Interviewer: The target is ribonuclease HII from Chlamydia trachomatis serovar L2b: MKSTVEQAMLFEEKSIFENQAIEQGYSQVAGVDEAGRGPLAGPVVAGACILPRGKVFLGIDDSKKLTPKQRRYLYELLLEDPEVDCGVGVISVERIDEINILEATKEAMVQAIASLRSTPDFLLVDGLFLPHKIPSLKIIKGDARSVSIAAASIIAKEYRDELMRKLHVEYPEYGFDKHKGYGTAAHLQALKHFGPCVYHRKSFSPVKESIQEGVCQ

The starting design is a 72-residue minibinder: MKTKEEQVEEIVELNADLFPRMSKVVGEFILEVVRNPELSDKEKLEEIEKIIDDFLRLYKKSYMRSLREVLQ

Predicted complex (target, then binder):
């Protein structure tokens, strides 16, 4: 576990893009990231986050490096802080199948930005170019390099994980509470045994092939 | 369209901005050590050296990561 001193220094290191935007005259810098591009089931979710200037949020890091307990704690901290502005976008399986996962991810990001209480004037976007009227910067591995993107990634991941737990209640046979829709061995075996449910992305390879096998009657 | 030299130049400018900001954070922690009445002056210096070492290690790591993305 990193010391408080190291966490504070890492937060400042990861604020460099935000500080540069502020120095260029922007005042409302939002980080944007998604969760759920790779799974075989469930929606894609985007998070957007504007962090207050001059406030340090210890422990914020890439959502993939955090334990589930740490990520949940930070998620609640971000949502409960009145100075933090959080937005979420959710794009359904049906829409993903209609327009593809890349375009659905961009739609989720636009939705997340629109749901912020304040309108951002600059965007820091994880790993892709987002066509948008608001000026933006694509940051490769942005959740490791920008505190705003890291916060957005926590929001997206935790929100999507909760949605996947709800899908598990409705369809417990697939194991969504554990694999969150990713193509684990357990998920692929359940798909082979039970076939896809309404939340499976029918345009994705293992799911599409499962449907074709089931039609062989 | 940016050359490798132009990309490195941008990295140099970014880190020139980062250094004083990280140094300010380090200074705040150094002052907390100095204010701790439970530490001797020798113990304060030992803690401060650790804080400065951590700062330099993190700054180097961040700088080199950025350069490797351009220069491999």
């Amino acid at each position: 576990m990193k010391s408080t001193v190291e966490q504070a220094m890492l937060f400042e290191e990861k604020s460099i893009f935000e500080n540069q935007a502020i120095e260029q005259g922007y005042s409302q810098v939002a980080g944007v990231d998604e969760a759920g591009r790779g799974p075989l089931a469930g929606p894609v979710v985007a998070g957007a986050c504007i962090l207050p200037r001059g406030k340090v949020f210890l422990g914020i890091d890439d959502s993939k490096k955090l334990t589930p307990k740490q990520r949940r704690y930070l998620y609640e901290l971000l949502l409960e802080d009145p100075e933090v502005d959080c937005g979420v976008g959710v794009i359904s399986v049906e829409r993903i199948d209609e327009i593809n996962i890349l375009e659905a991810t961009k739609e989720a990001m636009v939705q997340a930005i629109a749901s912020l209480r304040s309108t951002p004037d600059f965007l820091l976007v994880d790993g892709l170019f987002l066509p948008h009227k608001i000026p933006s910067l694509k940051i490769i591995k942005g959740d490791a390099r920008s505190v705003s993107i890291a916060a957005a990634s926590i929001i997206a991941k935790e929100y999507r994980d909760e949605l996947m737990r709800k899908l598990h209640v409705e369809y417990p046979e697939y194991g969504f509470d554990k694999h969150k829709g990713y193509g684990t061995a357990a998920h692929l075996q359940a798909l082979k045994h039970f076939g896809p449910c309404v939340y499976h992305r029918k345009s994705f390879s293992p799911v599409k092939e499962s449907i074709q096998e089931g039609v062989c009657q | 369209m940016k050359t490798k030299e132009e990309q490195v130049e941008e990295i140099v400018e970014l880190n020139a901005d980062l250094f004083p900001r990280m140094s300010k954070v380090v200074g705040e922690f150094i002052l907390e050590v100095v204010r701790n009445p439970e530490l001797s002056d020798k113990e304060k210096l030992e803690e401060i050296e650790k804080i400065i070492d951590d700062f330099l290690r993190l700054y180097k790591k961040s700088y080199m990561r950025s350069l490797r993305e351009v220069l491999q």

Where is the site?

Designer: Mostly along the target's helical N-terminal stretch, from Ser3 to Glu23, plus Val56 in a loop. Every structure and binding outcome here comes from computational prediction, not measurement. The starting design has no reliable placement on the target.

Interviewer: True or false: D54E strengthens binding to the target.

Designer: False; predicted binding is essentially unchanged. Lengthening this acidic side chain on the binder's second helix leaves the placement uncertain, so the start remains the working design.

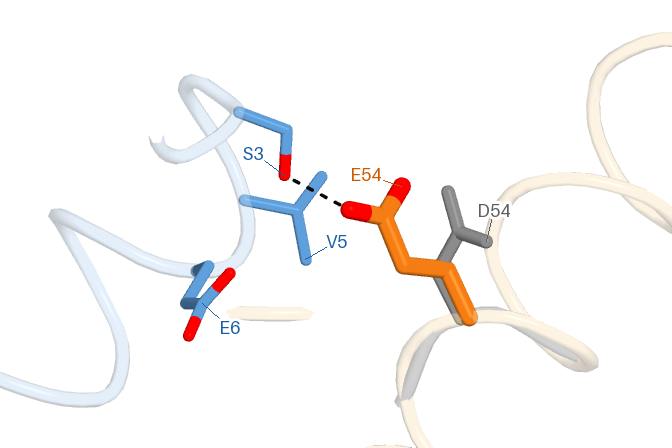
D54E near target Ser3, Val5 and Glu6, with the old binder overlaid on the new pose, the old side chain gray, the new orange and target residues blue. Only one of the repeated predictions is pictured each time, with dashes for its possible hydrogen bonds; a bond that most other predictions lack is treated as absent in the text.

Interviewer: Does F29L/D54E make this binder stickier?

Designer: Yes, far stickier in the prediction, and both swaps carry forward. A defined complex appears: binder Leu29, on the first helix, rests against target Thr4 and Val5, while binder Glu54 hydrogen-bonds to target Ser3 and touches Val5. Since D54E alone changes little, F29L seems decisive, perhaps because leucine fits where a rigid ring cannot. It may still need Glu54.

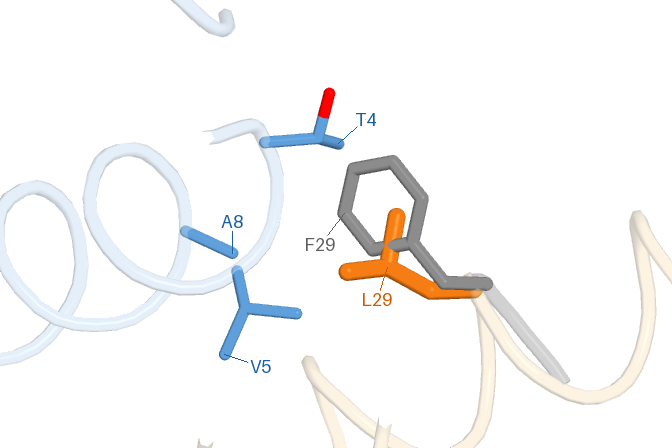
F29L near target Thr4, Val5 and Ala8, with the old binder overlaid.

Interviewer: What verdict would you give R21H/L58E?

Designer: Unfavourable; predicted binding drops sharply, with no convincing placement. In the working design, binder Arg21 forms a salt bridge with target Glu23, and binder Leu58 lies against target Glu6 and Met9. Histidine is shorter and mostly neutral, while glutamate could repel target Glu6. Either might be responsible.

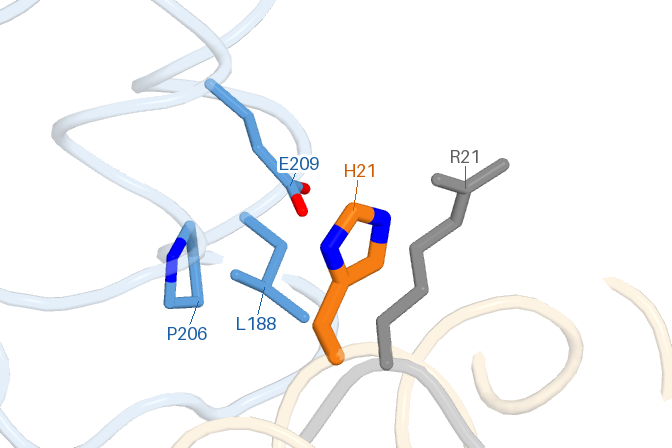
R21H near target Leu188, Pro206 and Glu209, with the old binder overlaid.

Interviewer: Can M22A be regarded as beneficial for engaging the target?

Designer: No, it is predicted to be highly detrimental. Binder Met22 nestles against target Met9, Glu12 and Glu13. Alanine probably leaves that space unfilled, and the candidate loses its defined position.

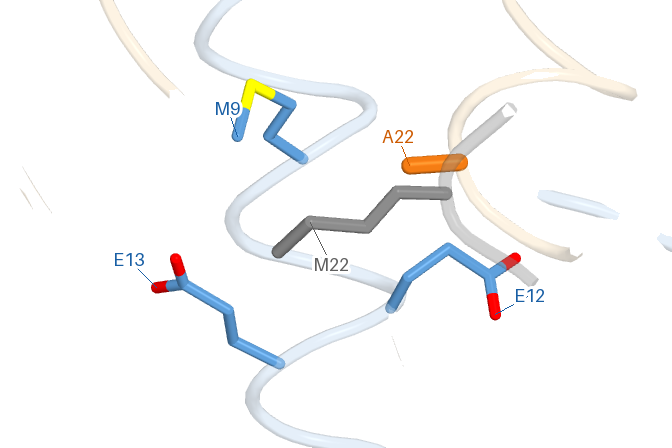
M22A beside target Met9, Glu12 and Glu13.

Interviewer: True or false: I11V/E38Y strengthens binding.

Designer: False; modelled binding gets weaker. Neither binder position, 11 in the first helix or 38 in a loop, consistently touches the target before or after. Binder Arg21 loses its bridge to target Glu23 amid other shifts, but no direct contact explains the decline.

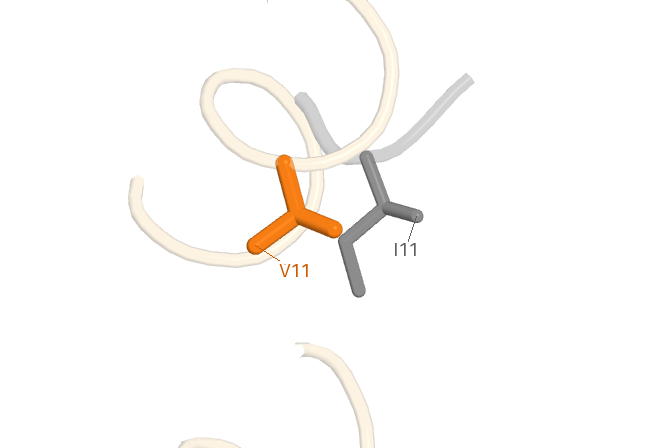
I11V, with no target residue close enough to draw.

Interviewer: Does M22Q make the binder stickier?

Designer: Yes, slightly stickier as computed, and it joins the working design. Binder Gln22 still leans on target Met9 and Glu12 and adds a hydrogen bond to the Met9 backbone. Glutamine plausibly works by combining methionine's reach with a polar tip.

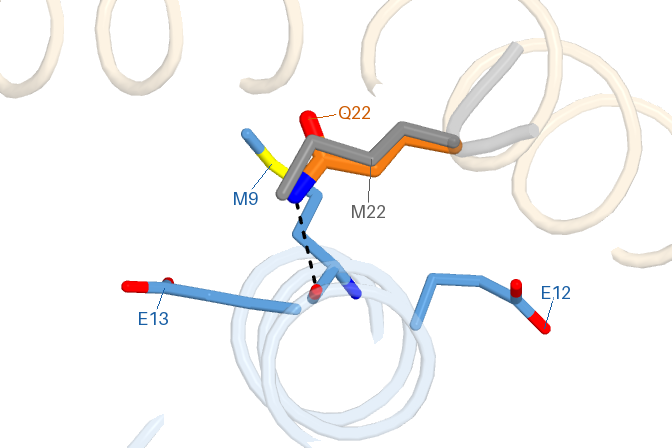
M22Q beside target Met9, Glu12 and Glu13.

Interviewer: Your verdict on E54V/F55W?

Designer: Unfavourable; expected binding falls steeply, and the placement becomes unreliable. Valine cannot reproduce binder Glu54's hydrogen bond to target Ser3, and tryptophan may be too bulky where binder Phe55 meets target Met9. Their effects cannot be separated here.

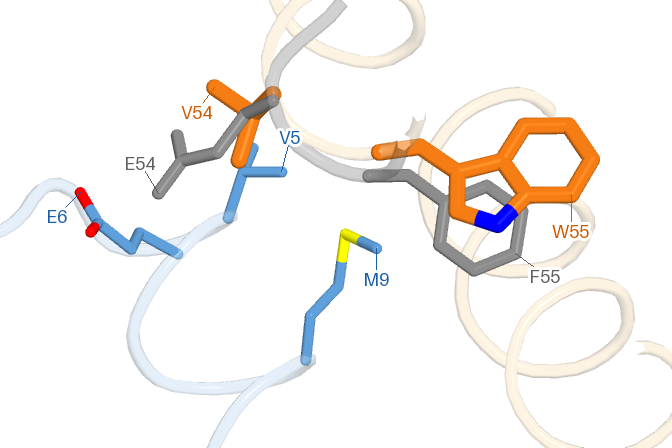
E54V/F55W near target Val5, Glu6 and Met9, with the old binder overlaid.

Interviewer: Can Q22M/Y63F be considered beneficial?

Designer: No, it is detrimental in the prediction. Binder Met22 touches target Ala8, Met9 and Glu12 but gives up the backbone hydrogen bond, and binder Val25 loses target Ala8 and Val56. That agrees with glutamine's earlier small advantage, though Y63F could contribute despite making no lasting contact.

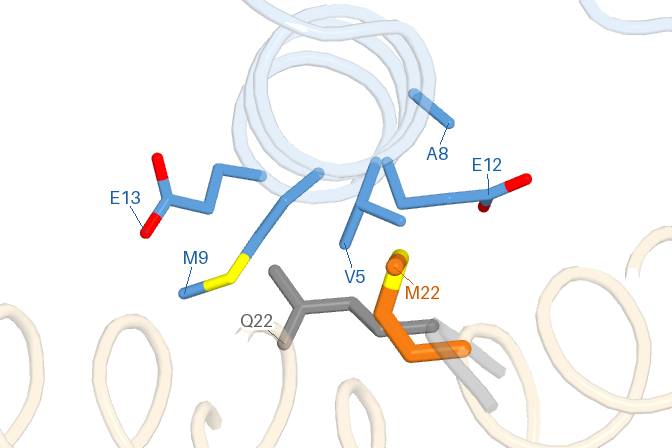
Q22M beside target Ala8, Met9, Glu12 and Glu13.

Interviewer: True or false: L14M/R21N strengthens binding.

Designer: False; predicted binding gets much weaker. Binder Asn21 hydrogen-bonds to target Glu12 but lacks arginine's contacts with target Asn19 and Glu23. Binder Leu14 only grazes target Ile16, and methionine there finds no regular partner. Losing arginine's length and charge is a plausible cause, though not an isolated one.

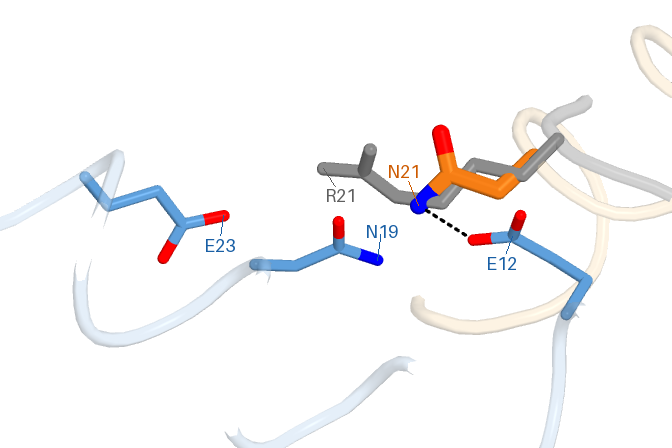
R21N beside target Glu12, Asn19 and Glu23.

Interviewer: Does N15Y/V25P make it stickier?

Designer: No, it is modelled as far less sticky, with no trustworthy placement. Binder Asn15 has no stable contact to lose, but binder Val25 sits against target Ala8, Glu12 and Val56. Proline lacks the backbone hydrogen a helix relies on, so it may distort the first helix.

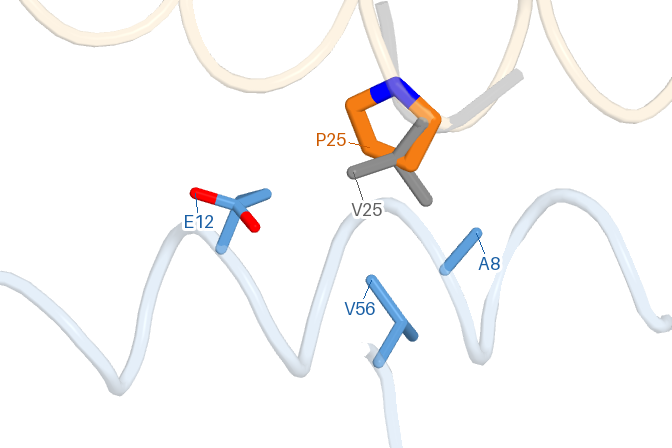
V25P beside target Ala8, Glu12 and Val56.

Interviewer: What verdict does Q22N/L58W get?

Designer: Unfavourable; computed binding plunges, and the complex is no longer well defined. Asparagine may be too short to reach the target's Met9 backbone, while tryptophan may crowd leucine's spot against target Glu6 and Met9.

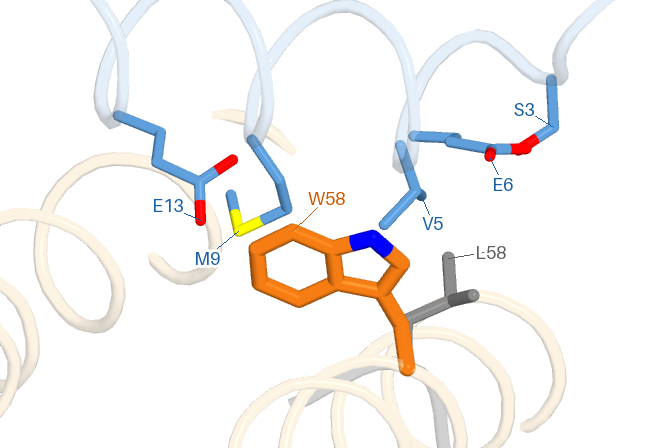
L58W beside target Val5, Glu6 and Met9.

Interviewer: Is L18N/I51Y beneficial for engagement?

Designer: No, it is predicted to be very detrimental. Binder Asn18 loses leucine's contact with target Glu13, while binder Tyr51 still meets target Val5, as isoleucine does. Binder Glu54 also ends up near the similarly charged target Glu6. Lost packing or added bulk could be unsettling the fit.

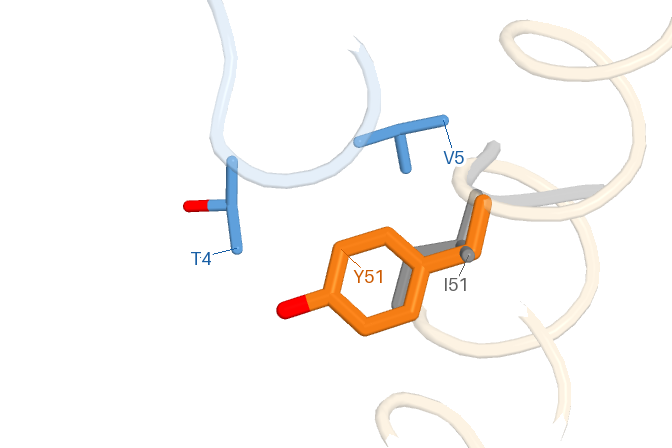
I51Y beside target Thr4 and Val5.

Interviewer: True or false: L58H strengthens binding.

Designer: False; expected binding gets weaker. Binder His58 keeps the same neighbours, target Glu6 and Met9, so the contacts alone say little. A flat, polar ring presumably suits that methionine less well than leucine does.

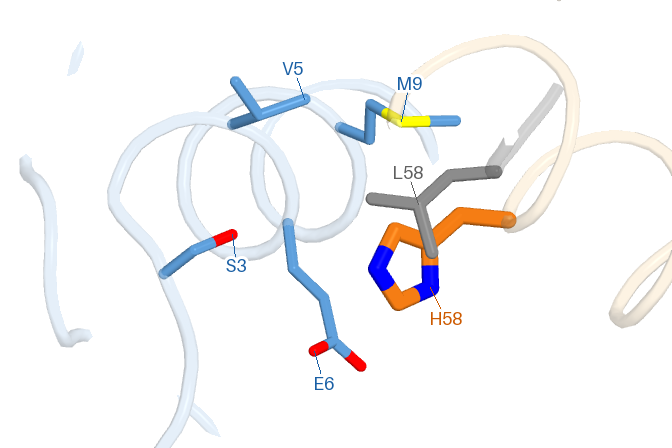
L58H beside target Val5, Glu6 and Met9.

Interviewer: Does L18K make the binder stickier?

Designer: No, about equally sticky as modelled, so the working design keeps leucine. Binder Lys18 only brushes target Glu13, with no salt bridge. Binder Arg21 switches its bridge from target Glu23 to Glu12, and binder Gln22 moves its hydrogen bond from target Met9 to Glu13. These exchanges may roughly cancel.

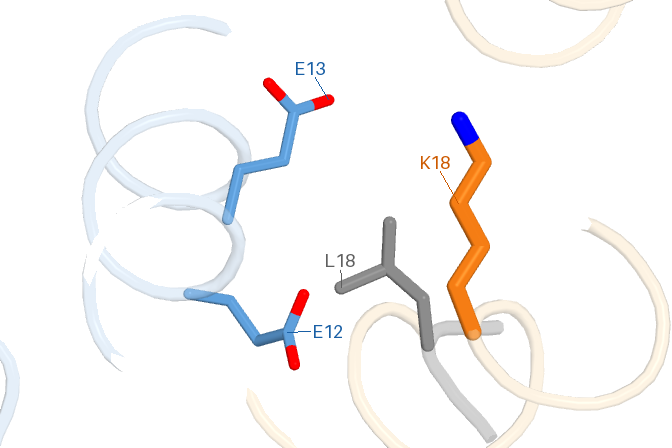
L18K beside target Glu12 and Glu13.

Interviewer: Your verdict on N15R/S62W?

Designer: Favourable; predicted binding rises greatly, and both swaps are kept. Neither old side chain holds a steady contact. Now binder Arg15 forms a salt bridge with target Glu13, and binder Trp62 spreads over target Glu6, Met9, Leu10 and Glu13. Binder Leu14 and Leu18 also settle against target Ile16. Charge pairing and added buried surface may both help, but neither swap is tested alone.

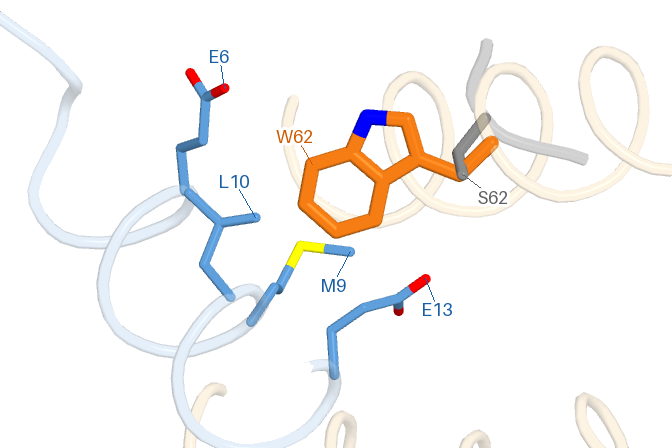
S62W beside target Glu6, Met9, Leu10 and Glu13.

Interviewer: Which candidate is best overall?

Designer: The one carrying N15R/M22Q/F29L/D54E/S62W, predicted to bind far better than the start, with a confidently modelled interface: MKTKEEQVEEIVELRADLFPRQSKVVGELILEVVRNPELSDKEKLEEIEKIIDEFLRLYKKWYMRSLREVLQ

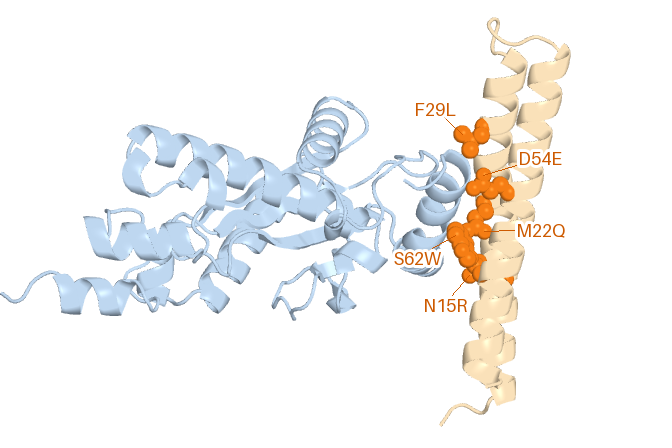
The final complex, with the target pale blue, the binder pale orange and the N15R/M22Q/F29L/D54E/S62W side chains as orange spheres.

Interviewer: What does this target want from a binder?

Designer: The predictions favor nonpolar cover for the target's N-terminal helix. Binder Leu29 and Ile51 meet target Val5; binder Val25 meets target Ala8 and Val56; binder Phe55, Leu58 and Trp62 surround target Met9; and binder Leu14 and Leu18 cover target Ile16.

They also favor long polar side chains alongside: binder Arg15 and Arg21 facing target Glu13 and Glu23, binder Gln22 reaching the target's Met9 backbone, and binder Glu54 hydrogen-bonding to target Ser3.

On the binder, the predictions argue most directly against alanine at 22 and histidine at 58. Less certainly, because the swaps come in pairs, they discourage shortening Arg21, proline at 25, an acid at 58, and larger aromatics at 51, 55 or 58.